The binder covered a surface of a surface-adhesin E family protein from Acinetobacter, made up mostly of strands and the loops beside them. The target sequence, which may represent one domain of the protein, was: MSNVCLITFWYSLFIHVERRMNKLLFIALLLLGTNSLAATWEKVGENNASKYYFDSDSITPVNFKGKNIIKAWEKVVVKKPNGNTYKINDEVLSLTYFDCGSRLSGTKEIVTKRNGREIEDLSVSTNYPSLNDVVPESATEATFNSVCTTYQIKTGTRS

The starting design was a 64-residue minibinder that met this surface mainly with its first helix: MRKFKFPPEKRDLVIEQAILYIQKGVASGYSEERAVELLSERYDLSEEEVEEILEERKRRFLRR

Here is the predicted structure of the unmutated complex.
Amino acid sequence: MSNVCLITFWYSLFIHVERRMNKLLFIALLLLGTNSLAATWEKVGENNASKYYFDSDSITPVNFKGKNIIKAWEKVVVKKPNGNTYKINDEVLSLTYFDCGSRLSGTKEIVTKRNGREIEDLSVSTNYPSLNDVVPESATEATFNSVCTTYQIKTGTRS
Amino acid sequence: MRKFKFPPEKRDLVIEQAILYIQKGVASGYSEERAVELLSERYDLSEEEVEEILEERKRRFLRR
């Protein structure tokens, strides 16, 4: 065996190991990335105008001015046209902050999708929205209760 | 010249929040008029303040 054959053999072996390691890293990245792409829309409720959901996988703790609160995506699917603003099957996605202890909430951003296309993206220019009292007997209250209960169950923070 | 109840330095933020409030109400099934009425009552807004909010909302819809 010449030195050239031995060098070629080791080079082929290193290439094979490197390709195997790259495949394992790629598979690991795919597994990590699948969680970030997944949304789990939990149905909260429905009226004659709309269906309401929140994404239970999007519930994220946030430090809001020194207080620990949460944020989550919620979705409204329009069942009944509402003037010129929304059409049937529009998806209205809201990024909402929830102070479960004080029963306050506020929306940072609204994204509207129609036929799979984003048609509207409205947001507050600050890093955090203003928080306001949750209106009783509203879709907002139903979503608030569902999001806060889900977070408490997941984290064992319910008291 | 407009008269505002909300602080001048926070005017743009208040308008942005009000627009999101209206949009969520309408998405949930309120008429626009009802969503504006609830907003106005909650924050004790003047007719001038409501008009400014609705004008900015129209401008954002023109960007669609």
């Amino acid at each position: 065996m010449s030195n050239v054959c031995l060098i070629t053999f080791w080079y082929s072996l290193f290439i094979h190991v490197e390709r195997r390691m790259n495949k394992l890293l790629f598979i690991a990245l795919l597994l990590l990335g699948t969680n970030s792409l997944a949304a789990t829309w939990e149905k909260v409720g429905e009226n004659n105008a709309s269906k309401y959901y929140f994404d239970s996988d999007s519930i994220t703790p946030v430090n809001f001015k020194g207080k620990n609160i949460i944020k989550a995506w919620e979705k409204v699917v329009v069942k009944k046209p509402n003037g010129n603003t929304y059409k049937i099957n529009d998806e209205v996605l809201s990024l909402t902050y929830f102070d479960c202890g004080s029963r306050l909430s506020g929306t940072k951003e609204i994204v509207t999708k129609r036929n799979g296309r984003e048609i509207e993206d409205l947001s507050v220019s600050t890093n955090y929205p203003s928080l306001n009292d949750v209106v009783p007997e509203s879709a907002t209250e139903a979503t608030f209760n569902s999001v806060c209960t889900t977070y408490q169950i997941k984290t064992g923070t319910r008291s | 010249m407009r008269k505002f109840k909300f602080p001048p330095e926070k005017r743009d933020l208040v308008i942005e929040q009000a627009i999101l409030y209206i949009q969520k109400g309408v998405a949930s099934g309120y008429s626009e008029e009802r969503a504006v009425e609830l907003l106005s009552e909650r924050y004790d807004l003047s007719e001038e303040e409501v008009e400014e909010i609705l004008e900015e909302r129209k401008r954002r819809f023109l960007r669609r």

All structures and binding effects described here were computed, and none was measured. Each mutant carried one substitution in the binder and was compared with the best design so far.

Once Ala27 to Lys was introduced, the binder was predicted to bind far more weakly. The alanine, in helix 1, had rested against target Val76, Tyr86 and Val92, whereas the mutant had no reliable modelled placement. A long, charged side chain probably fitted this largely nonpolar spot badly.

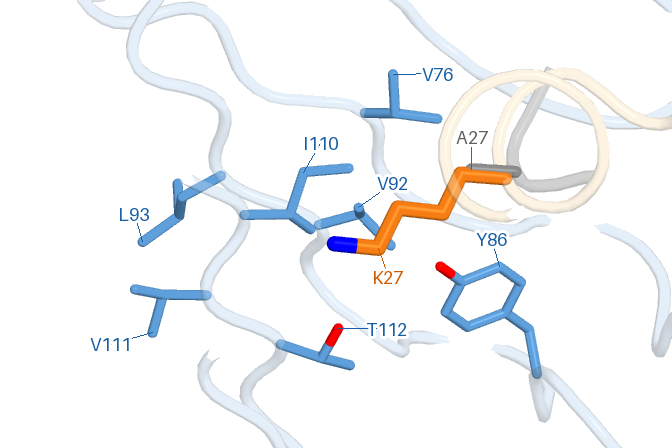
Ala27 to Lys, overlaid on the earlier pose near target Val76, Tyr86 and Val92, with the old side chain gray, the new one orange and target residues blue. In every panel, a dashed line is a polar contact in that particular model; a bond that most other predictions lack is treated as absent in the text.

The Ile19 to Thr mutant showed poorer predicted binding. Both side chains only grazed target Leu122 from helix 1, so direct contacts explained little. Elsewhere, binder Lys24 lost its packing on target Thr107, and binder Arg64 its packing on target Glu120.

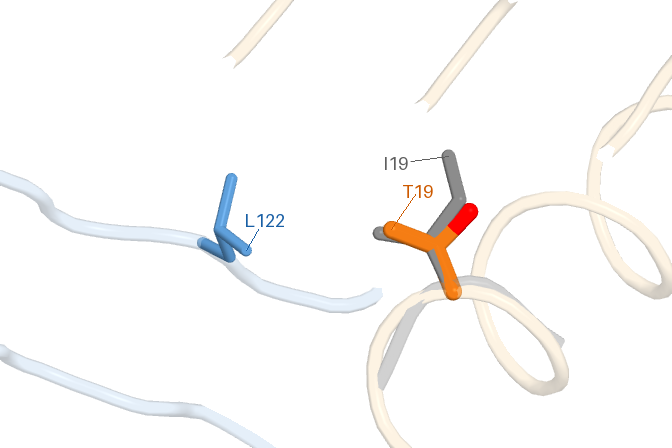
Ile19 to Thr beside target Leu122.

The substitution Glu16 to Lys was expected to strengthen binding. In helix 1, the glutamate had touched target Val124 and hydrogen-bonded to Ser125. The lysine lay against target Leu122 instead, as binder Ile19 now did, and binder Gln17 gained a hydrogen bond to the backbone of target Thr107. Other contacts were lost, so the source of the gain was uncertain. Lys16 was carried forward.

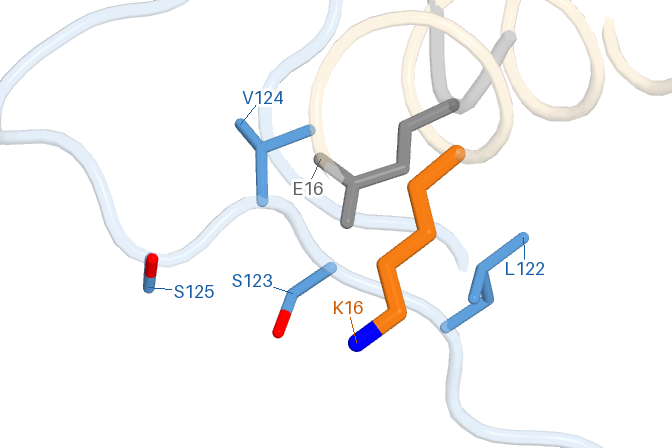
Glu16 to Lys with target Leu122, Ser123, Val124 and Ser125.

Phe61 to Leu was evaluated next, and gave a tighter modelled binder than the best design so far. The helix 3 phenylalanine had leaned on target Glu120, while the leucine just brushed Thr85. Binder Arg64 gained a hydrogen bond to the backbone of target Asn84, although binder Gln23 lost one to Tyr86. The smaller side chain may have let the binder's tail settle differently. Leu61 was kept alongside Lys16.

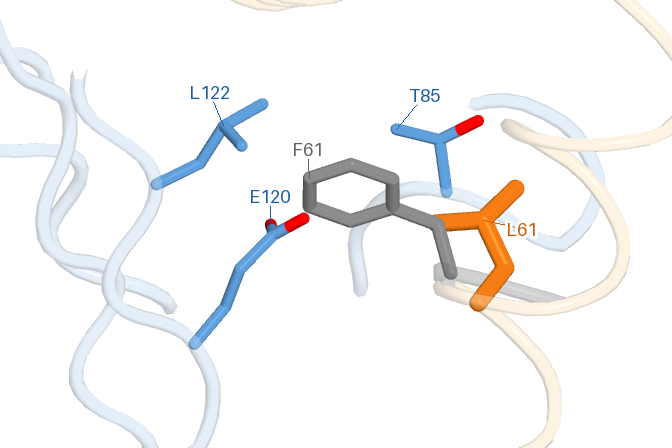
Phe61 to Leu with target Thr85, Glu120 and Leu122.

After Arg57 to Ile, the binder was predicted to hold the target much more loosely. The arginine had reached from helix 3 to hydrogen-bond with target Thr85. Isoleucine, short and nonpolar, made no lasting contact, and binder Val26 also lost its backbone hydrogen bond to target Asn82.

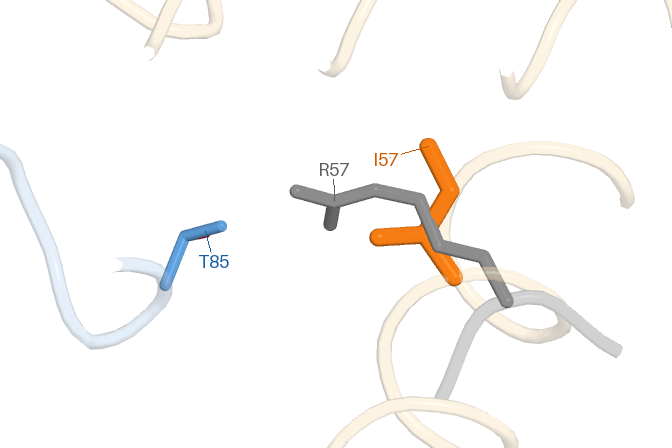
Arg57 to Ile near target Thr85.

For Arg57 to Glu, the computed verdict was strongly destabilizing for binding. No dependable pose emerged. Glutamate reversed the charge and could not donate a hydrogen bond to target Thr85 as arginine could, and either difference may have mattered.

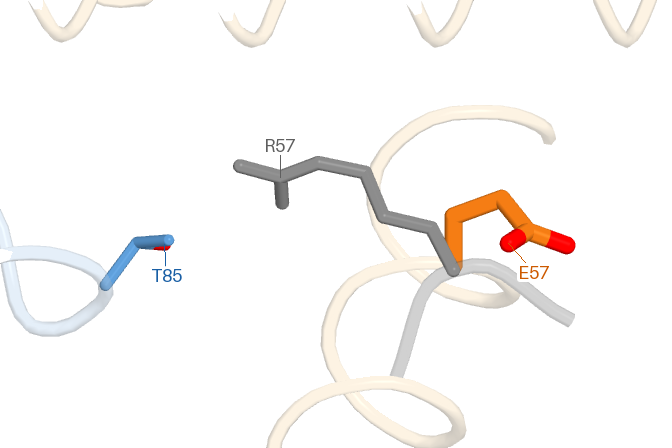
Arg57 to Glu near target Thr85.

With Leu61 changed to Pro, the binder became weaker in the prediction. The slight contact with target Thr85 gave way to equally slight ones with Ile119, Glu120 and Leu122, and binder Lys16 and Ile19 came off Leu122. Proline lacks the backbone NH that a helix uses, so it may have disturbed the end of helix 3.

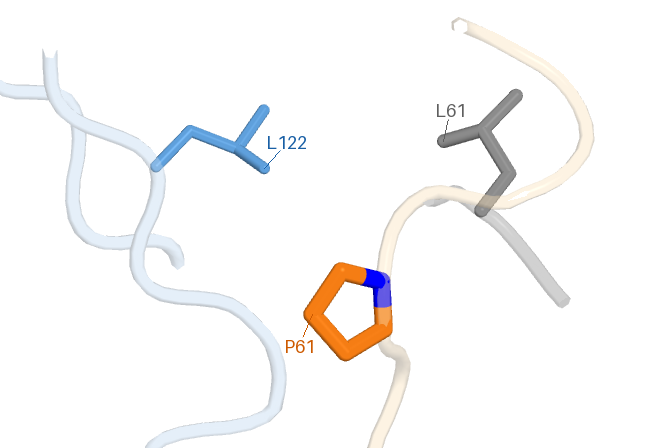
Leu61 to Pro near target Leu122, with the old binder overlaid on the new pose.

The Tyr30 to Ile mutant showed essentially unchanged predicted binding. This loop residue hydrogen-bonded to target Asn82 through its backbone both before and after, which probably explained why the ring was dispensable. Tyr30 stayed.

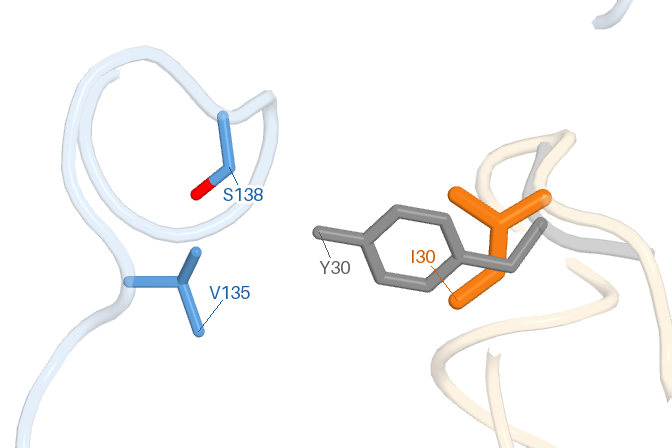
Tyr30 to Ile with target Val135 and Ser138.

There was reason to expect that Lys24 to Glu would weaken binding. The helix 1 lysine had formed a salt bridge with target Glu74 and packed on Ser94. Glutamate found a hydrogen bond to target Thr107 but put a negative charge next to Glu74, presumably turning attraction into repulsion.

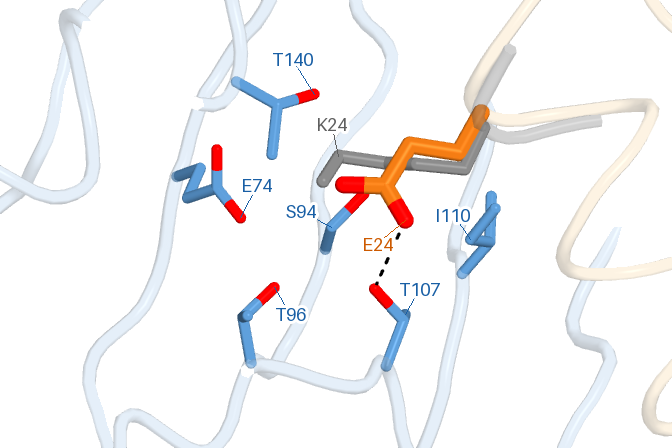
Lys24 to Glu with target Glu74, Ser94 and Thr107.

Evaluating Gln23 to Thr gave a far looser predicted binder than the best design so far. The helix 1 glutamine had hydrogen-bonded to target Glu120 and, through a backbone interaction, to Tyr86. Threonine only packed against target Ile110, and binder Val26 and Arg64 lost contacts with target Thr85 and Asn84, respectively. Threonine seemed too short to link the same partners.

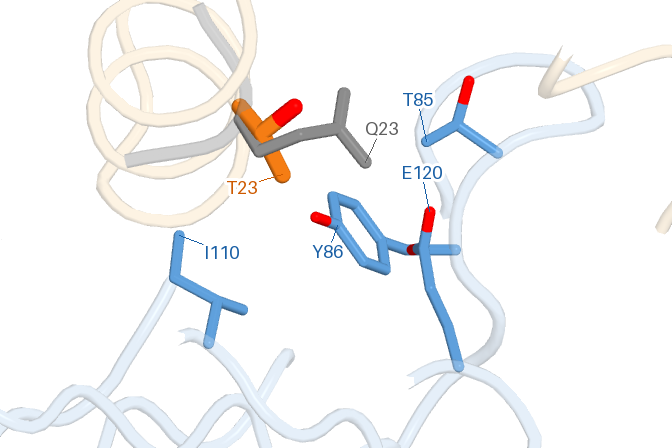
Gln23 to Thr with target Thr85, Tyr86, Ile110 and Glu120.

After Leu20 to Gly, the modelled grip on the target was looser. Leucine, in the middle of helix 1, had packed against target Thr107, Glu109, Ile110, Leu122 and Ser123. Glycine scarcely reached Ile110 and Leu122, and binder Gln17 lost its hydrogen bonds to the backbones of target Thr107 and Ser130. Removing the side chain probably left a gap and made the helix less stable.

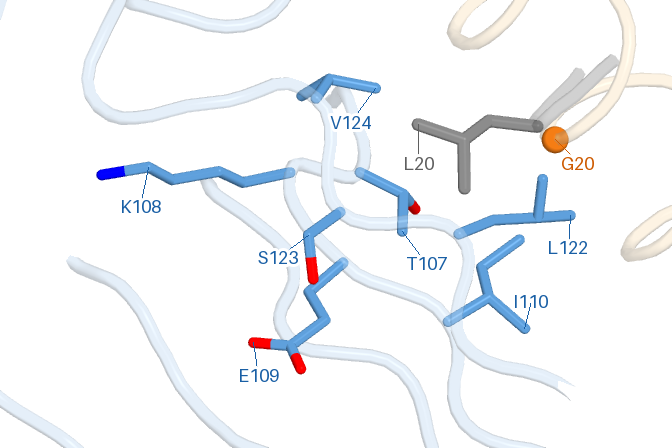
Leu20 to Gly with target Thr107, Glu109, Ile110, Leu122 and Ser123.

For the reversion Lys16 to Glu, the computed verdict was roughly neutral for binding. Glutamate gave up the lysine's contact with target Leu122 and recovered the packing on Val124 and the hydrogen bonds to Ser125. With Leu61 present, the two arrangements seemed comparable, so the earlier gain did not establish a need for positive charge here. Lys16 was retained.

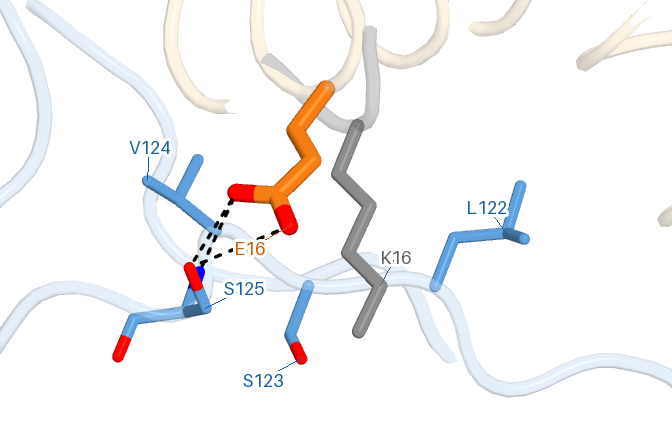
Lys16 to Glu with target Leu122, Ser123, Val124 and Ser125.

Once Val26 to Leu was introduced, the binder was predicted to bind more tightly. Both helix 1 residues packed on target Asn82, Thr85 and Tyr86 and made a backbone hydrogen bond to Asn82. Elsewhere, binder Leu38 gained packing on target Val135, and binder Leu61 on Thr85. Leucine may have filled the same site better, and it generally suits a helix better than valine does. Leu26 joined Lys16 and Leu61.

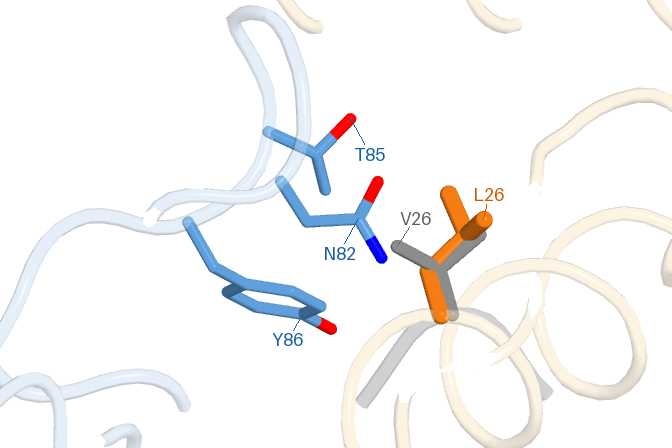
Val26 to Leu with target Asn82, Thr85 and Tyr86.

The Lys24 to Tyr mutant showed poorer computed binding. Tyrosine hydrogen-bonded to target Glu74 and packed on Glu74, Ser94, Thr107 and Thr140, but the salt bridge was gone. Together with the glutamate mutant, this suggested that positive charge mattered more here than extra contact area.

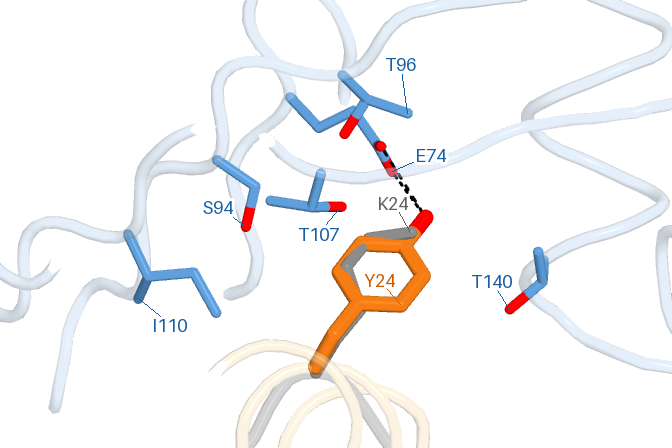
Lys24 to Tyr with target Glu74, Ser94, Thr107 and Thr140.

Ala27 to Arg was expected to make binding far weaker. Arginine kept the alanine's contacts with target Val76, Tyr86 and Val92 and added backbone hydrogen bonds with Ser50 and Tyr52. Further along the helix, however, binder Gln17 lost its hold on target Thr107, Pro129 and Ser130. Accommodating the bulk may have shifted helix 1.

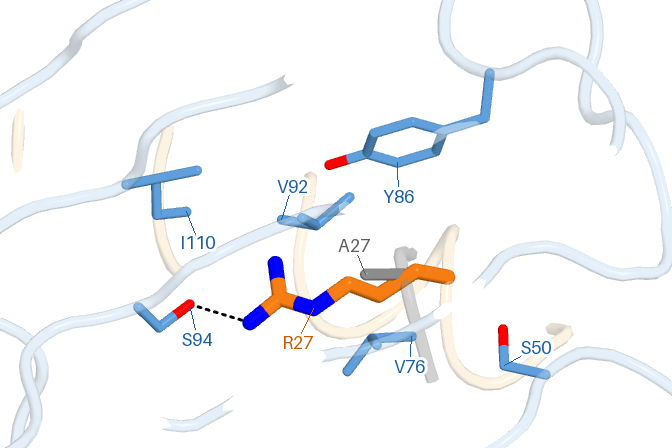
Ala27 to Arg with target Ser50, Val76, Tyr86 and Val92.

When Arg57 to Asn was evaluated, the result was a looser predicted binder than the best design so far. Asparagine kept no consistent contact with target Thr85, and binder Arg64 lost its hydrogen bond to the backbone of target Asn84. Since asparagine can donate hydrogen bonds, arginine's reach or charge was probably needed too.

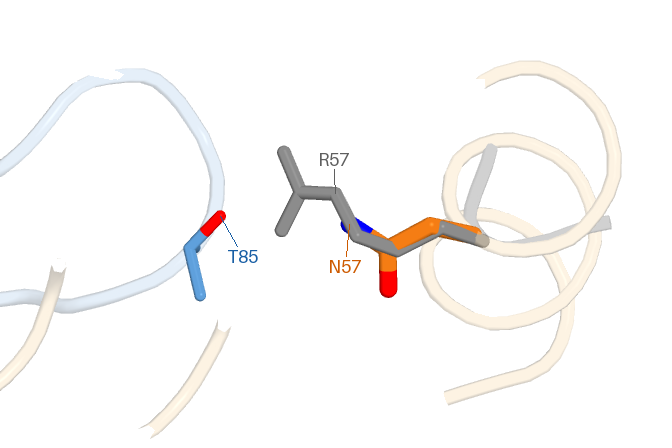
Arg57 to Asn near target Thr85.

After Ala27 to Asn, the binder was predicted to hold on far more loosely. Alanine's packing on target Val76, Tyr86 and Val92 gave way to a model with no trustworthy pose. Even a modest, uncharged side chain was apparently too large or too polar for this spot.

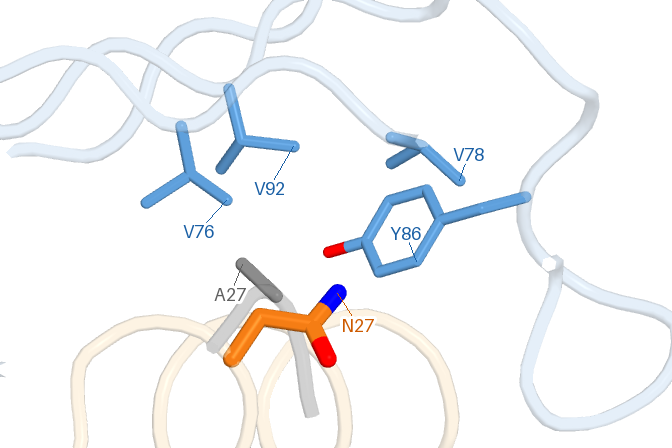
Ala27 to Asn with target Val76, Val78, Tyr86 and Val92.

The best design overall combined Glu16 to Lys, Phe61 to Leu and Val26 to Leu. Its predicted binding was far better than that of the starting design, and its interface was modelled with confidence. Its sequence was: MRKFKFPPEKRDLVIKQAILYIQKGLASGYSEERAVELLSERYDLSEEEVEEILEERKRRLLRR

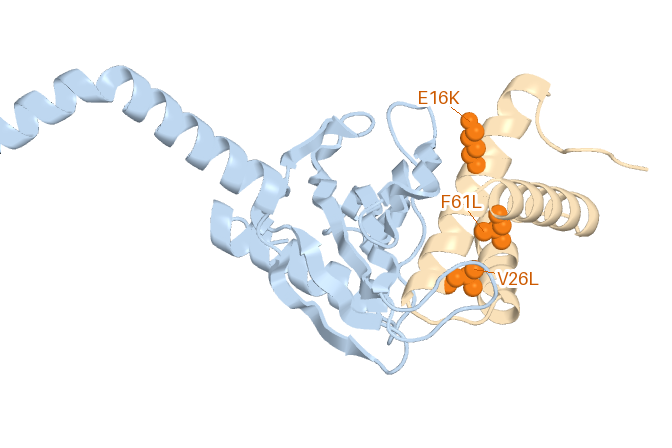
The final complex, with the target pale blue, the binder pale orange and the side chains that differ from the start as orange spheres.

The predictions favored an interface carried by helix 1. They called for a small alanine at binder position 27 against target Val76, Tyr86 and Val92, a leucine at 20 against Ile110 and Leu122, and a leucine at 26 against Asn82, Thr85 and Tyr86. Among the polar positions, they favored the reach of Gln23 toward target Tyr86 and Glu120, and the positive charge of Lys24 opposite Glu74. In helix 3, the long, charged Arg57 beside target Thr85 outperformed every replacement tried, and leucine was preferred at 61. Binder position 19 did better with isoleucine than threonine, while 16 accepted lysine or glutamate and 30 accepted tyrosine or isoleucine.

The predictions argued most strongly against larger polar or charged side chains at binder position 27 and against shortening Gln23 or Arg57. They also disfavored losing the positive charge at 24, and placing glycine at 20 or proline at 61.